The target is an HPt domain-containing protein from Myxococcota.

Target sequence: MGPRWGIVGSVSGGLEERLAKLREGYAAKMGTKIDALEAATRDVVREGRAEDIERLWGLAHKLAGTAGSYGFEKLGEVVHEMEDLVAPFRASGAPPRPVCDGLALLMDQARTLAEP

Starting nanobody, numbered sequentially along the chain: QVQLQESGGGLVQAGGSLRLSCAASGHDFKYYGVGWFRQAPGKEREFVGAISWGGGRTSYADSVKDRFTISRDNAKNTVYLEMNNLKPEDTAVYYCAASVATGALLRAAGDYAYWGQGTQVTVSS

Predicted structure:
């Protein structure tokens, strides 16, 4: 049982292991990202102010730009749709009801897709 | 709330083309995603394709990809389904449907709240 068991734990270094650790770190913070996105969505639906829209847009934009690279491709697609849906209202605020209802649906999908 | 009316169906030879229209009544139609579905006799209703609110994104079933094109004219409250290189297996009643979210991500019929009455497309060999 001697030294051969020690070798079983040998380092599998290289690029693939480093990428896997980056993905794990990103996934570990996903709950915080989704909570922030949901809070911003709630504020848009409830208040509809231009600053609420801008905050939601910014969170969705950032998440859409990164999620695919970290293994969350479908989440990235959904949050990109949220970004597109609010974009026309960034200056004016006051999204109409079908937009608010669409955001709520997309937010539910995003939470599901963000779960490990 | 929105009311939808399809038109443009008919009989066409295989290899031919046809354009369906989905006209909407009501305001704010441009903020609805629109999906096209079809149902052949004895089969379940099948997703054909969808267009996002505003018209920036589309999605298609694999069976119609590269042959069918969806577009929208929000000034006329109308969505179009351009069907090219039609095949006998495209024979069905075609329905348009509207959702409160973008239709580009919604492929299930149950995600759509408003439906037209359908228009028949028959493709002869």
């Amino acid at each position: 049982m001697g030294p051969r068991w020690g070798i079983v734990g040998s380092v599998s270094g290289g690029l693939e292991e480093r990428l896997a650790k980056l993905r794990e770190g990103y996934a570990a913070k996903m709950g915080t990202k989704i909570d922030a996105l949901e809070a911003a969505t709630r504020d848009v639906v409830r208040e509809g102010r231009a600053e609420d829209i801008e905050r939601l847009w910014g969170l969705a934009h950032k998440l859409a730009g990164t999620a695919g690279s970290y293994g969350f491709e479908k989440l990235g697609e959904v949050v990109h749709e949220m970004e597109d849906l609010v974009a026309p209202f960034r200056a004016s605020g006051a999204p109409p009801r079908p937009v608010c209802d669409g955001l709520a649906l997309l937010m539910d999908q995003a939470r599901t897709l963000a779960e490990p | 709330q929105v009311q939808l009316q399809e038109s443009g169906g008919g009989l066409v030879q295989a290899g031919g083309s046809l354009r369906l229209s989905c006209a909407a009544s009501g305001h704010d139609f441009k903020y609805y995603g629109v999906g096209w579905f079809r149902q052949a006799p004895g089969k379940e209703r099948e997703f054909v394709g969808a267009i996002s609110w505003g018209g920036g994104r589309t999605s298609y079933a694999d069976s119609v990809k590269d042959r069918f094109t969806i577009s929208r004219d929000n000034a006329k409250n109308t969505v179009y389904l351009e069907m090219n290189n039609l095949k006998p297996e495209d024979t069905a009643v075609y329905y348009c449907a509207a959702s409160v979210a973008t239709g580009a991500l919604l492929r299930a019929a149950g995600d759509y709240a408003y439906w037209g009455q359908g228009t028949q497309v028959t493709v002869s060999s």

Nothing here is measured in a lab: every structure and every outcome is a computational prediction.

## Trial 1: All three loops

What happens when the binder takes Y to F at position 32, R to K at 57, L to N at 105 and L to V at 106?

Result: a predicted loss. The mutations remove a hydroxyl in CDR1, swap one positive side chain for another in CDR2 and reduce the hydrophobic bulk of CDR3. Neither the start nor the variant docks convincingly, so contacts cannot explain the difference. The starting sequence remains the working design.

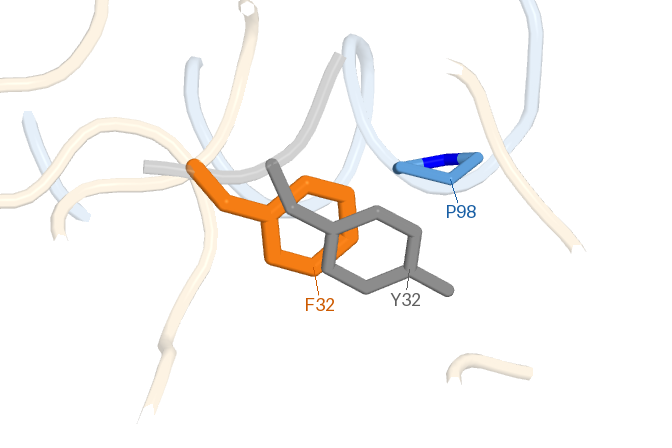
Y to F at binder position 32 with target P98; close-ups show the old side chain in gray, the new one in orange and target residues in blue. In every panel, a dashed line is a polar contact in that particular model; the description keeps to bonds found in a majority of the models.

## Trial 2: Positions 52 and 100

How does the binder fare with S to R at position 52 and V to Y at 100?

Result: it is a poorer predicted binder. CDR2 acquires a long, positive side chain and CDR3 a large aromatic ring. With no dependable placement on the target, either could be responsible. The pair is dropped.

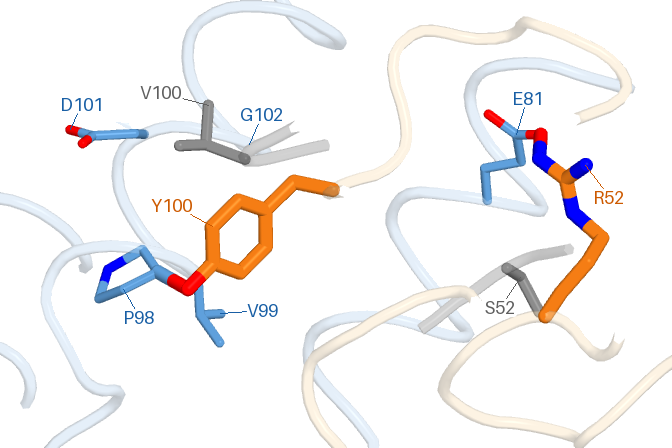
The mutations at binder positions 52 and 100, with target E81, P98, V99, D101 and G102.

## Trial 3: Positions 32 and 106

What comes of Y to L at position 32 and L to G at 106?

Result: the modelled interface deteriorates. CDR1 loses an aromatic ring and CDR3 an entire side chain. That leaves less surface to bury, but the docking is too uncertain to say whether this is the cause. Neither mutation is kept.

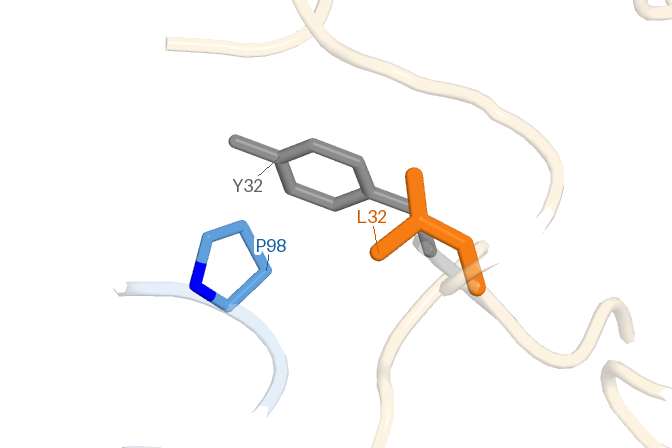
Y to L at binder position 32, with target P98.

## Trial 4: Positions 57 and 100

What do R to Y at position 57 and V to M at 100 do?

Result: the prediction worsens. A positive charge leaves CDR2, and a short, branched side chain in CDR3 becomes long and flexible. No reliable contacts emerge to interpret, and the working design is unchanged.

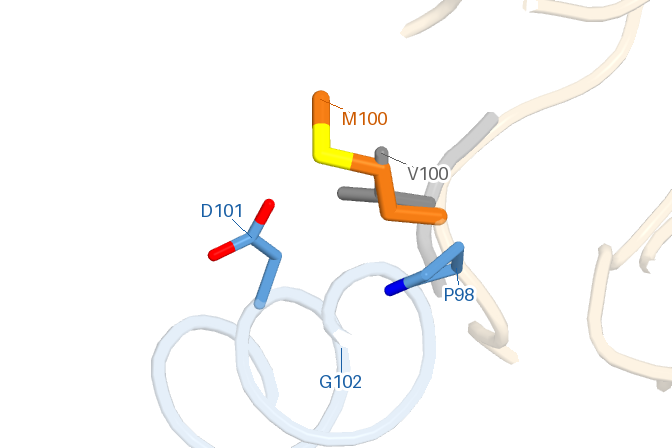
V to M at binder position 100, with target P98, D101 and G102.

## Trial 5: Position 53

What is the effect of W to I at position 53?

Result: a predicted loss, attributable this time to a single mutation. This CDR2 position may prefer a broad aromatic face to a branched aliphatic group, though neither design is placed firmly enough to show why. W53 stays.

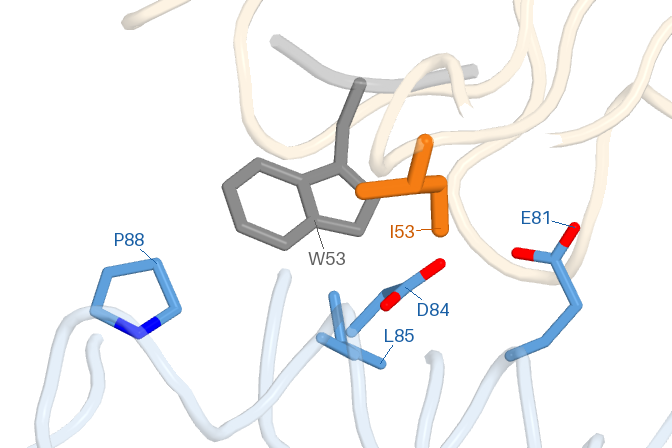
W to I at binder position 53, with target E81, D84, L85 and P88.

## Trial 6: Two tyrosines

How does the design respond to D to Y at position 28 and S to Y at 52?

Result: it becomes a poorer predicted binder. Small polar residues in CDR1 and CDR2 give way to rings, and a negative charge disappears. The binding arrangement remains unresolved and offers no explanation. Both mutations are discarded.

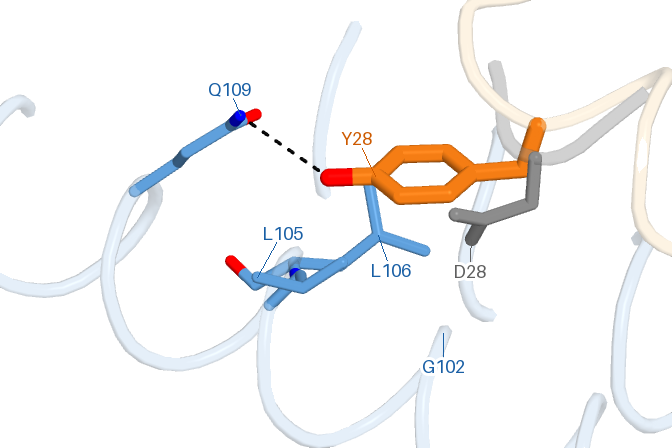
D to Y at binder position 28, with the old binder laid onto the new pose and target G102, L105, L106 and Q109 drawn.

## Trial 7: Positions 32, 57, 101 and 106

What follows from Y to F at position 32, R to T at 57, A to P at 101 and L to Y at 106?

Result: the modelled interface deteriorates. Among other changes, CDR2 loses a charge, while proline stiffens CDR3 and removes a backbone hydrogen-bond donor. Without a trustworthy complex, these effects cannot be separated. The start is still the working design.

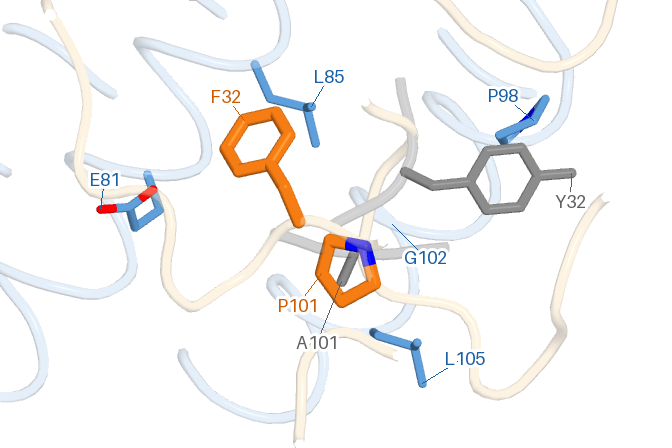
The mutations at binder positions 32 and 101, with target E81, L85, P98, G102 and L105.

## Trial 8: Positions 52 and 99

What happens with S to R at position 52 and S to I at 99?

Result: a predicted gain. The nanobody now settles into a defined position, where its R52 forms a salt bridge with target E81. Arginine's length and positive charge suit this acidic partner. I99, in CDR3, makes no consistent contact, although it could help shape the loop.

The salt bridge is an appealing explanation, but R52 also appears in the predicted loss of trial 2, so the credit belongs to the pair. Both enter the working design.

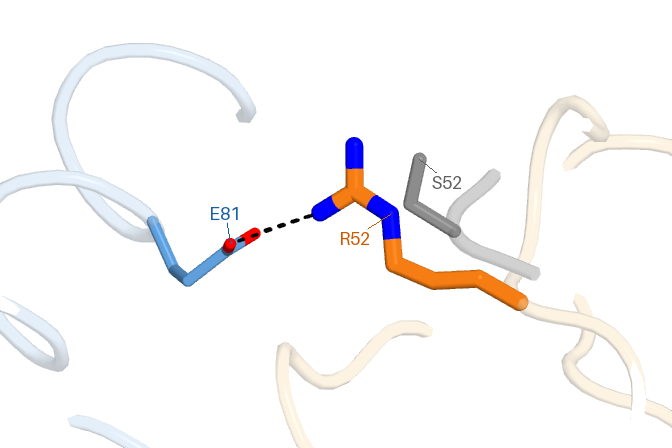
S to R at binder position 52, with target E81.

## Trial 9: Position 101

What does A to Q at position 101 do?

Result: a large predicted loss. Binder A101 rests its methyl group against target L85, and with glutamine there the complex is no longer well defined. A likely reading is that this close, hydrophobic spot has little room for a long polar side chain. A101 is retained.

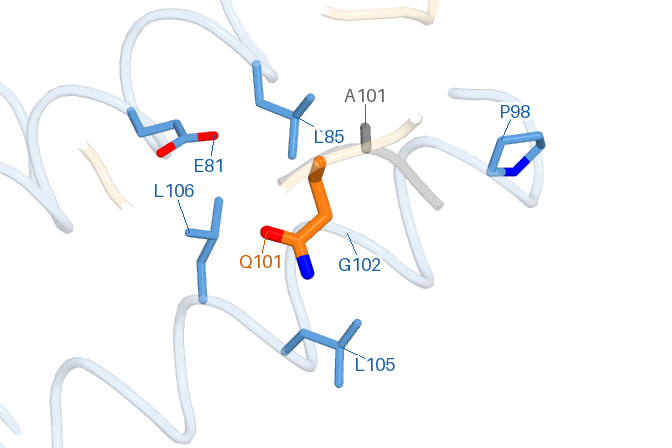
A to Q at binder position 101, with target E81, L85, P98, G102, L105 and L106.

## Trial 10: Position 100

How does V to Y at position 100 fare on its own?

Result: the modelled interface deteriorates sharply. Binder V100 nestles against target P98 and D101, whereas the tyrosine variant finds no reliable fit. The ring is probably too bulky here, which may also account for trial 2, where it accompanies R52. The mutation is rejected.

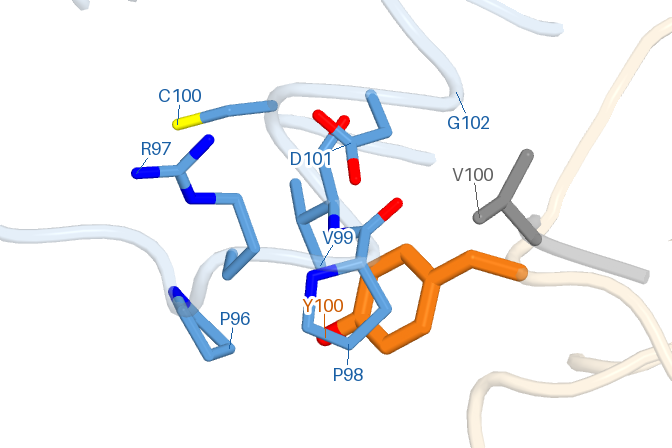
V to Y at binder position 100, with the variant laid onto the earlier design's pose and target P96 through G102 drawn.

## Trial 11: Positions 31, 32, 52 and 100

What comes of Y to D at position 31, Y to W at 32, R to Y at 52 and V to I at 100?

Result: a far poorer predicted binder, with no settled docking. In the working design, Y31 covers a hydrophobic patch formed by target F89, P96, P98 and V99, an unpromising home for a charged aspartate. Tyrosine at 52 cannot reproduce the salt bridge to target E81. Binder Y32 and V100 both touch target P98, and their replacements are larger. Any of these could contribute, and none is kept.

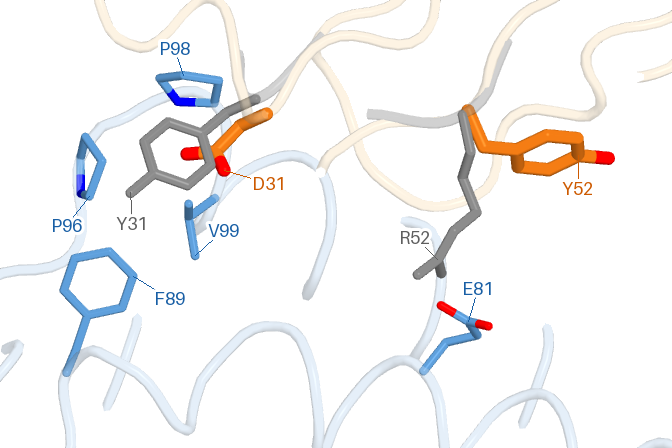
The mutations at binder positions 31 and 52, with the variant laid onto the earlier design's pose and target E81, F89, P96, P98 and V99 drawn.

## Trial 12: Positions 28, 53, 100 and 106

What is the effect of D to E at position 28, W to Y at 53, V to P at 100 and L to F at 106?

Result: the modelled interface improves. Binder E28 keeps its predecessor's contact with target P98, and Y53 still presents an aromatic ring to target L85. Proline at 100, compact and rigid, lies against target D101 and L105, where valine meets P98 and D101.

Leucine at binder position 106 has no lasting contact, but phenylalanine reaches target L105, L106 and Q109. Binder I99 also picks up target L105, and binder T102 picks up target L106. Broader hydrophobic packing on this helix plausibly explains the gain, though no mutation is isolated. All four join the working design.

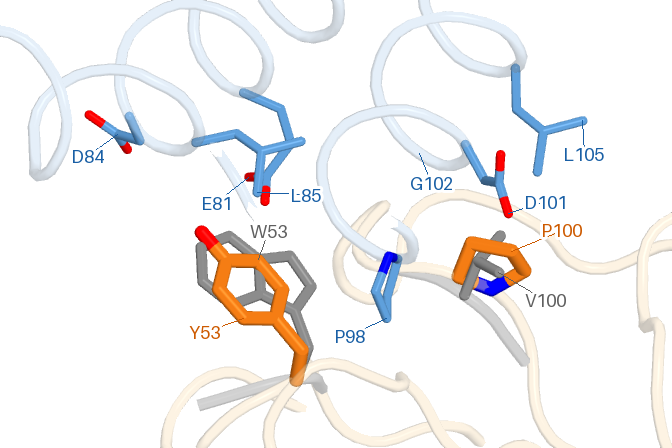
The mutations at binder positions 53 and 100, with target E81, D84, L85, P98, D101, G102 and L105.

## Trial 13: Positions 53 and 103

How does the binder respond to Y to L at position 53 and G to E at 103?

Result: a steep predicted loss, and the docking becomes uncertain. Leucine removes the ring lying on target L85, echoing trial 5. Binder G103 only grazes target E81, so a glutamate there could bring two negative charges together while restricting the backbone. Either mutation may be to blame, and both are dropped.

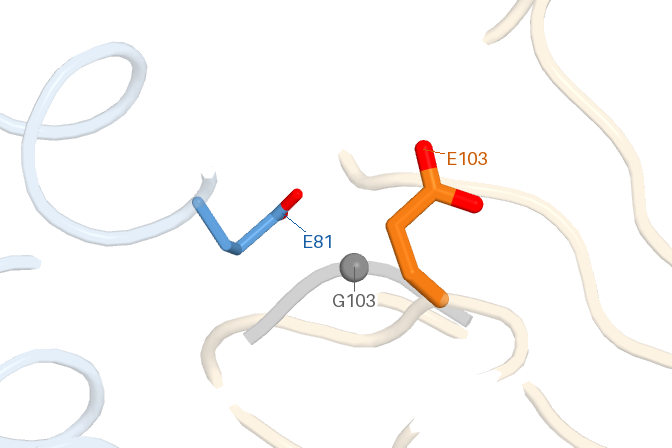
G to E at binder position 103, with target E81.

## Trial 14: Positions 31, 100, 103 and 105

What happens with Y to F at position 31, P to Y at 100, G to S at 103 and L to F at 105?

Result: the modelled interface deteriorates severely, leaving no credible complex. Tyrosine at 100, replacing the proline against target D101 and L105, is the main suspect given trial 10. The others may matter too: binder Y31 loses its hydroxyl beside target P96, P98 and V99, G103 gains a side chain near target E81, and binder L105 grows where it meets target V78 and E81. The working design stands.

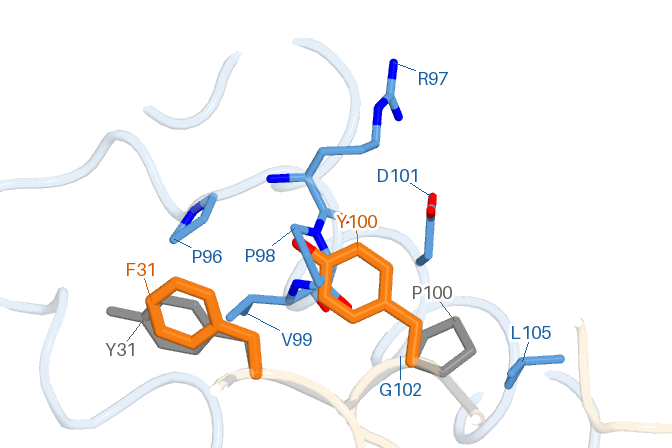
The mutations at binder positions 31 and 100, with the variant laid onto the earlier design's pose and target P96 through V99, D101, G102 and L105 drawn.

## Trial 15: Positions 28, 56, 100 and 106

What do E to T at position 28, G to S at 56, P to V at 100 and F to R at 106 do?

Result: a much poorer predicted binder that no longer docks reliably. Arginine puts a charge where binder F106 lies on target L105, L106 and Q109, a plausible mismatch. Binder E28's contact with target P98 is also at stake, while G56 has no regular partner. Valine at 100 is tolerated in trial 8, although in a different setting. The cause remains open, and all four are discarded.

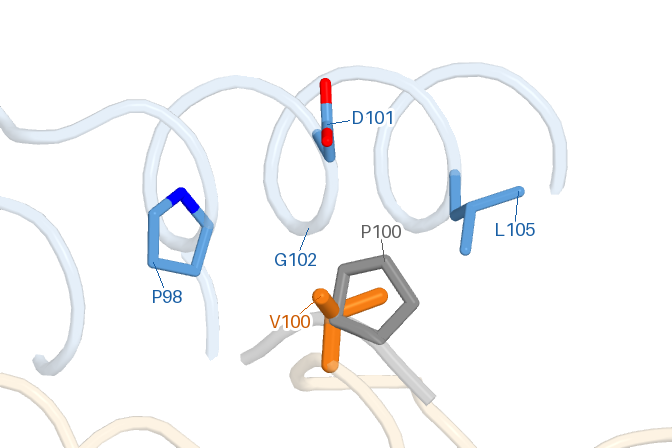
P to V at binder position 100, with target P98, D101, G102 and L105.

## Trial 16: Position 101 again

What is the effect of A to G at position 101?

Result: a predicted gain. Alanine here touches target L85 and makes a backbone-to-backbone hydrogen bond with target P98. Glycine gives up the first contact and keeps the second. Read alongside trial 9, this suggests that a close backbone approach matters more than side-chain packing, and that glycine lets the loop settle more easily. G101 is carried forward.

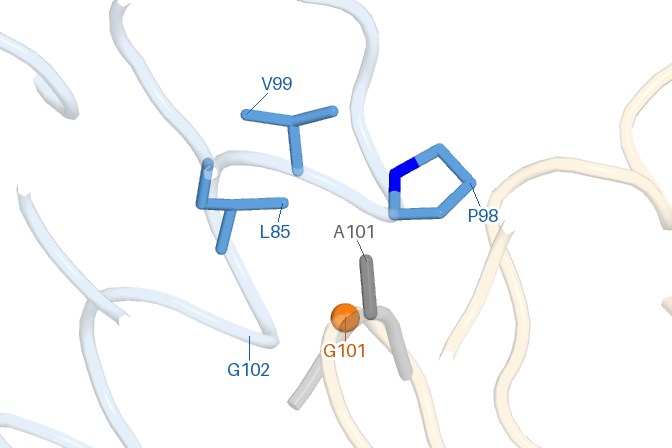
A to G at binder position 101, with target L85, P98, V99 and G102.

## Trial 17: Positions 104 and 109

How does the design fare with A to V at position 104 and A to P at 109?

Result: it is a better predicted binder. Neither CDR3 alanine has a persistent contact; V104 just brushes target E81, and P109 remains without a partner. Elsewhere, binder R52 gains packing against target D84 and Y53 against target V99, while Y31 loses target F89 and P100 loses target L105. The pair may stiffen or shift the loop, but the contacts give no clear reason for the gain. Both are kept.

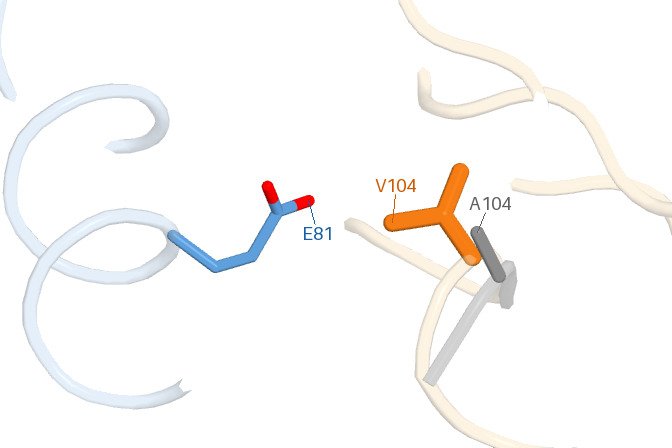
A to V at binder position 104, with target E81.

## What this target wants

The design from trial 17 is the best overall, a far better predicted binder than the start, with a confidently modelled interface.

Final sequence: QVQLQESGGGLVQAGGSLRLSCAASGHEFKYYGVGWFRQAPGKEREFVGAIRYGGGRTSYADSVKDRFTISRDNAKNTVYLEMNNLKPEDTAVYYCAAIPGTGVLFRAPGDYAYWGQGTQVTVSS

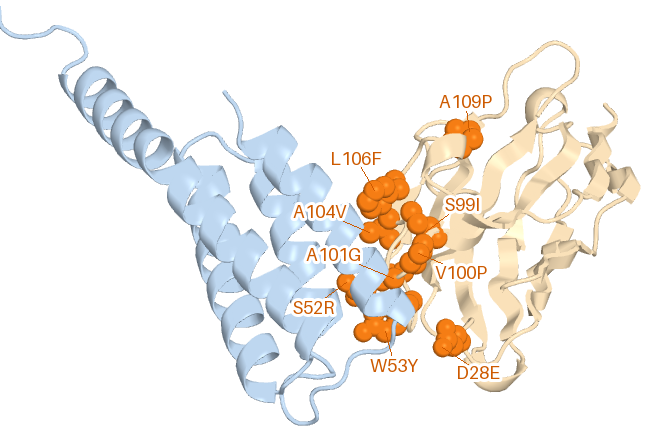
The whole final complex, with the target in pale blue, the binder in pale orange and side chains that differ from the start as orange spheres.

The predictions favor positive charge in CDR2. Binder R52 and R57 both form salt bridges with target E81 and D84, and R57 also hydrogen-bonds to target H80. Between them in sequence, an aromatic residue suits position 53, where tyrosine packs against target L85 and V99 and hydrogen-bonds to the L85 backbone.

In CDR1, they favor keeping Y31 over target P96, P98 and V99, with binder E28 and Y32 also meeting P98.

In CDR3, they favor a compact residue at 100, ending as proline against target P98 and D101, and glycine at 101. Binder T102 supplies both a hydrogen bond to target E81 and packing against target E81, L85 and L106. Hydrophobic side chains complete the surface: binder I99 on target L105, binder L105 on target V78 and E81, and binder F106 on target L105, L106 and Q109.

The clearest things to avoid, each a predicted loss on its own, are tyrosine at 100, glutamine at 101 and isoleucine at 53. More tentatively, since the evidence comes from combined mutations, the predictions disfavor charges at 31 and 106, an acid at 103 and giving up either CDR2 arginine.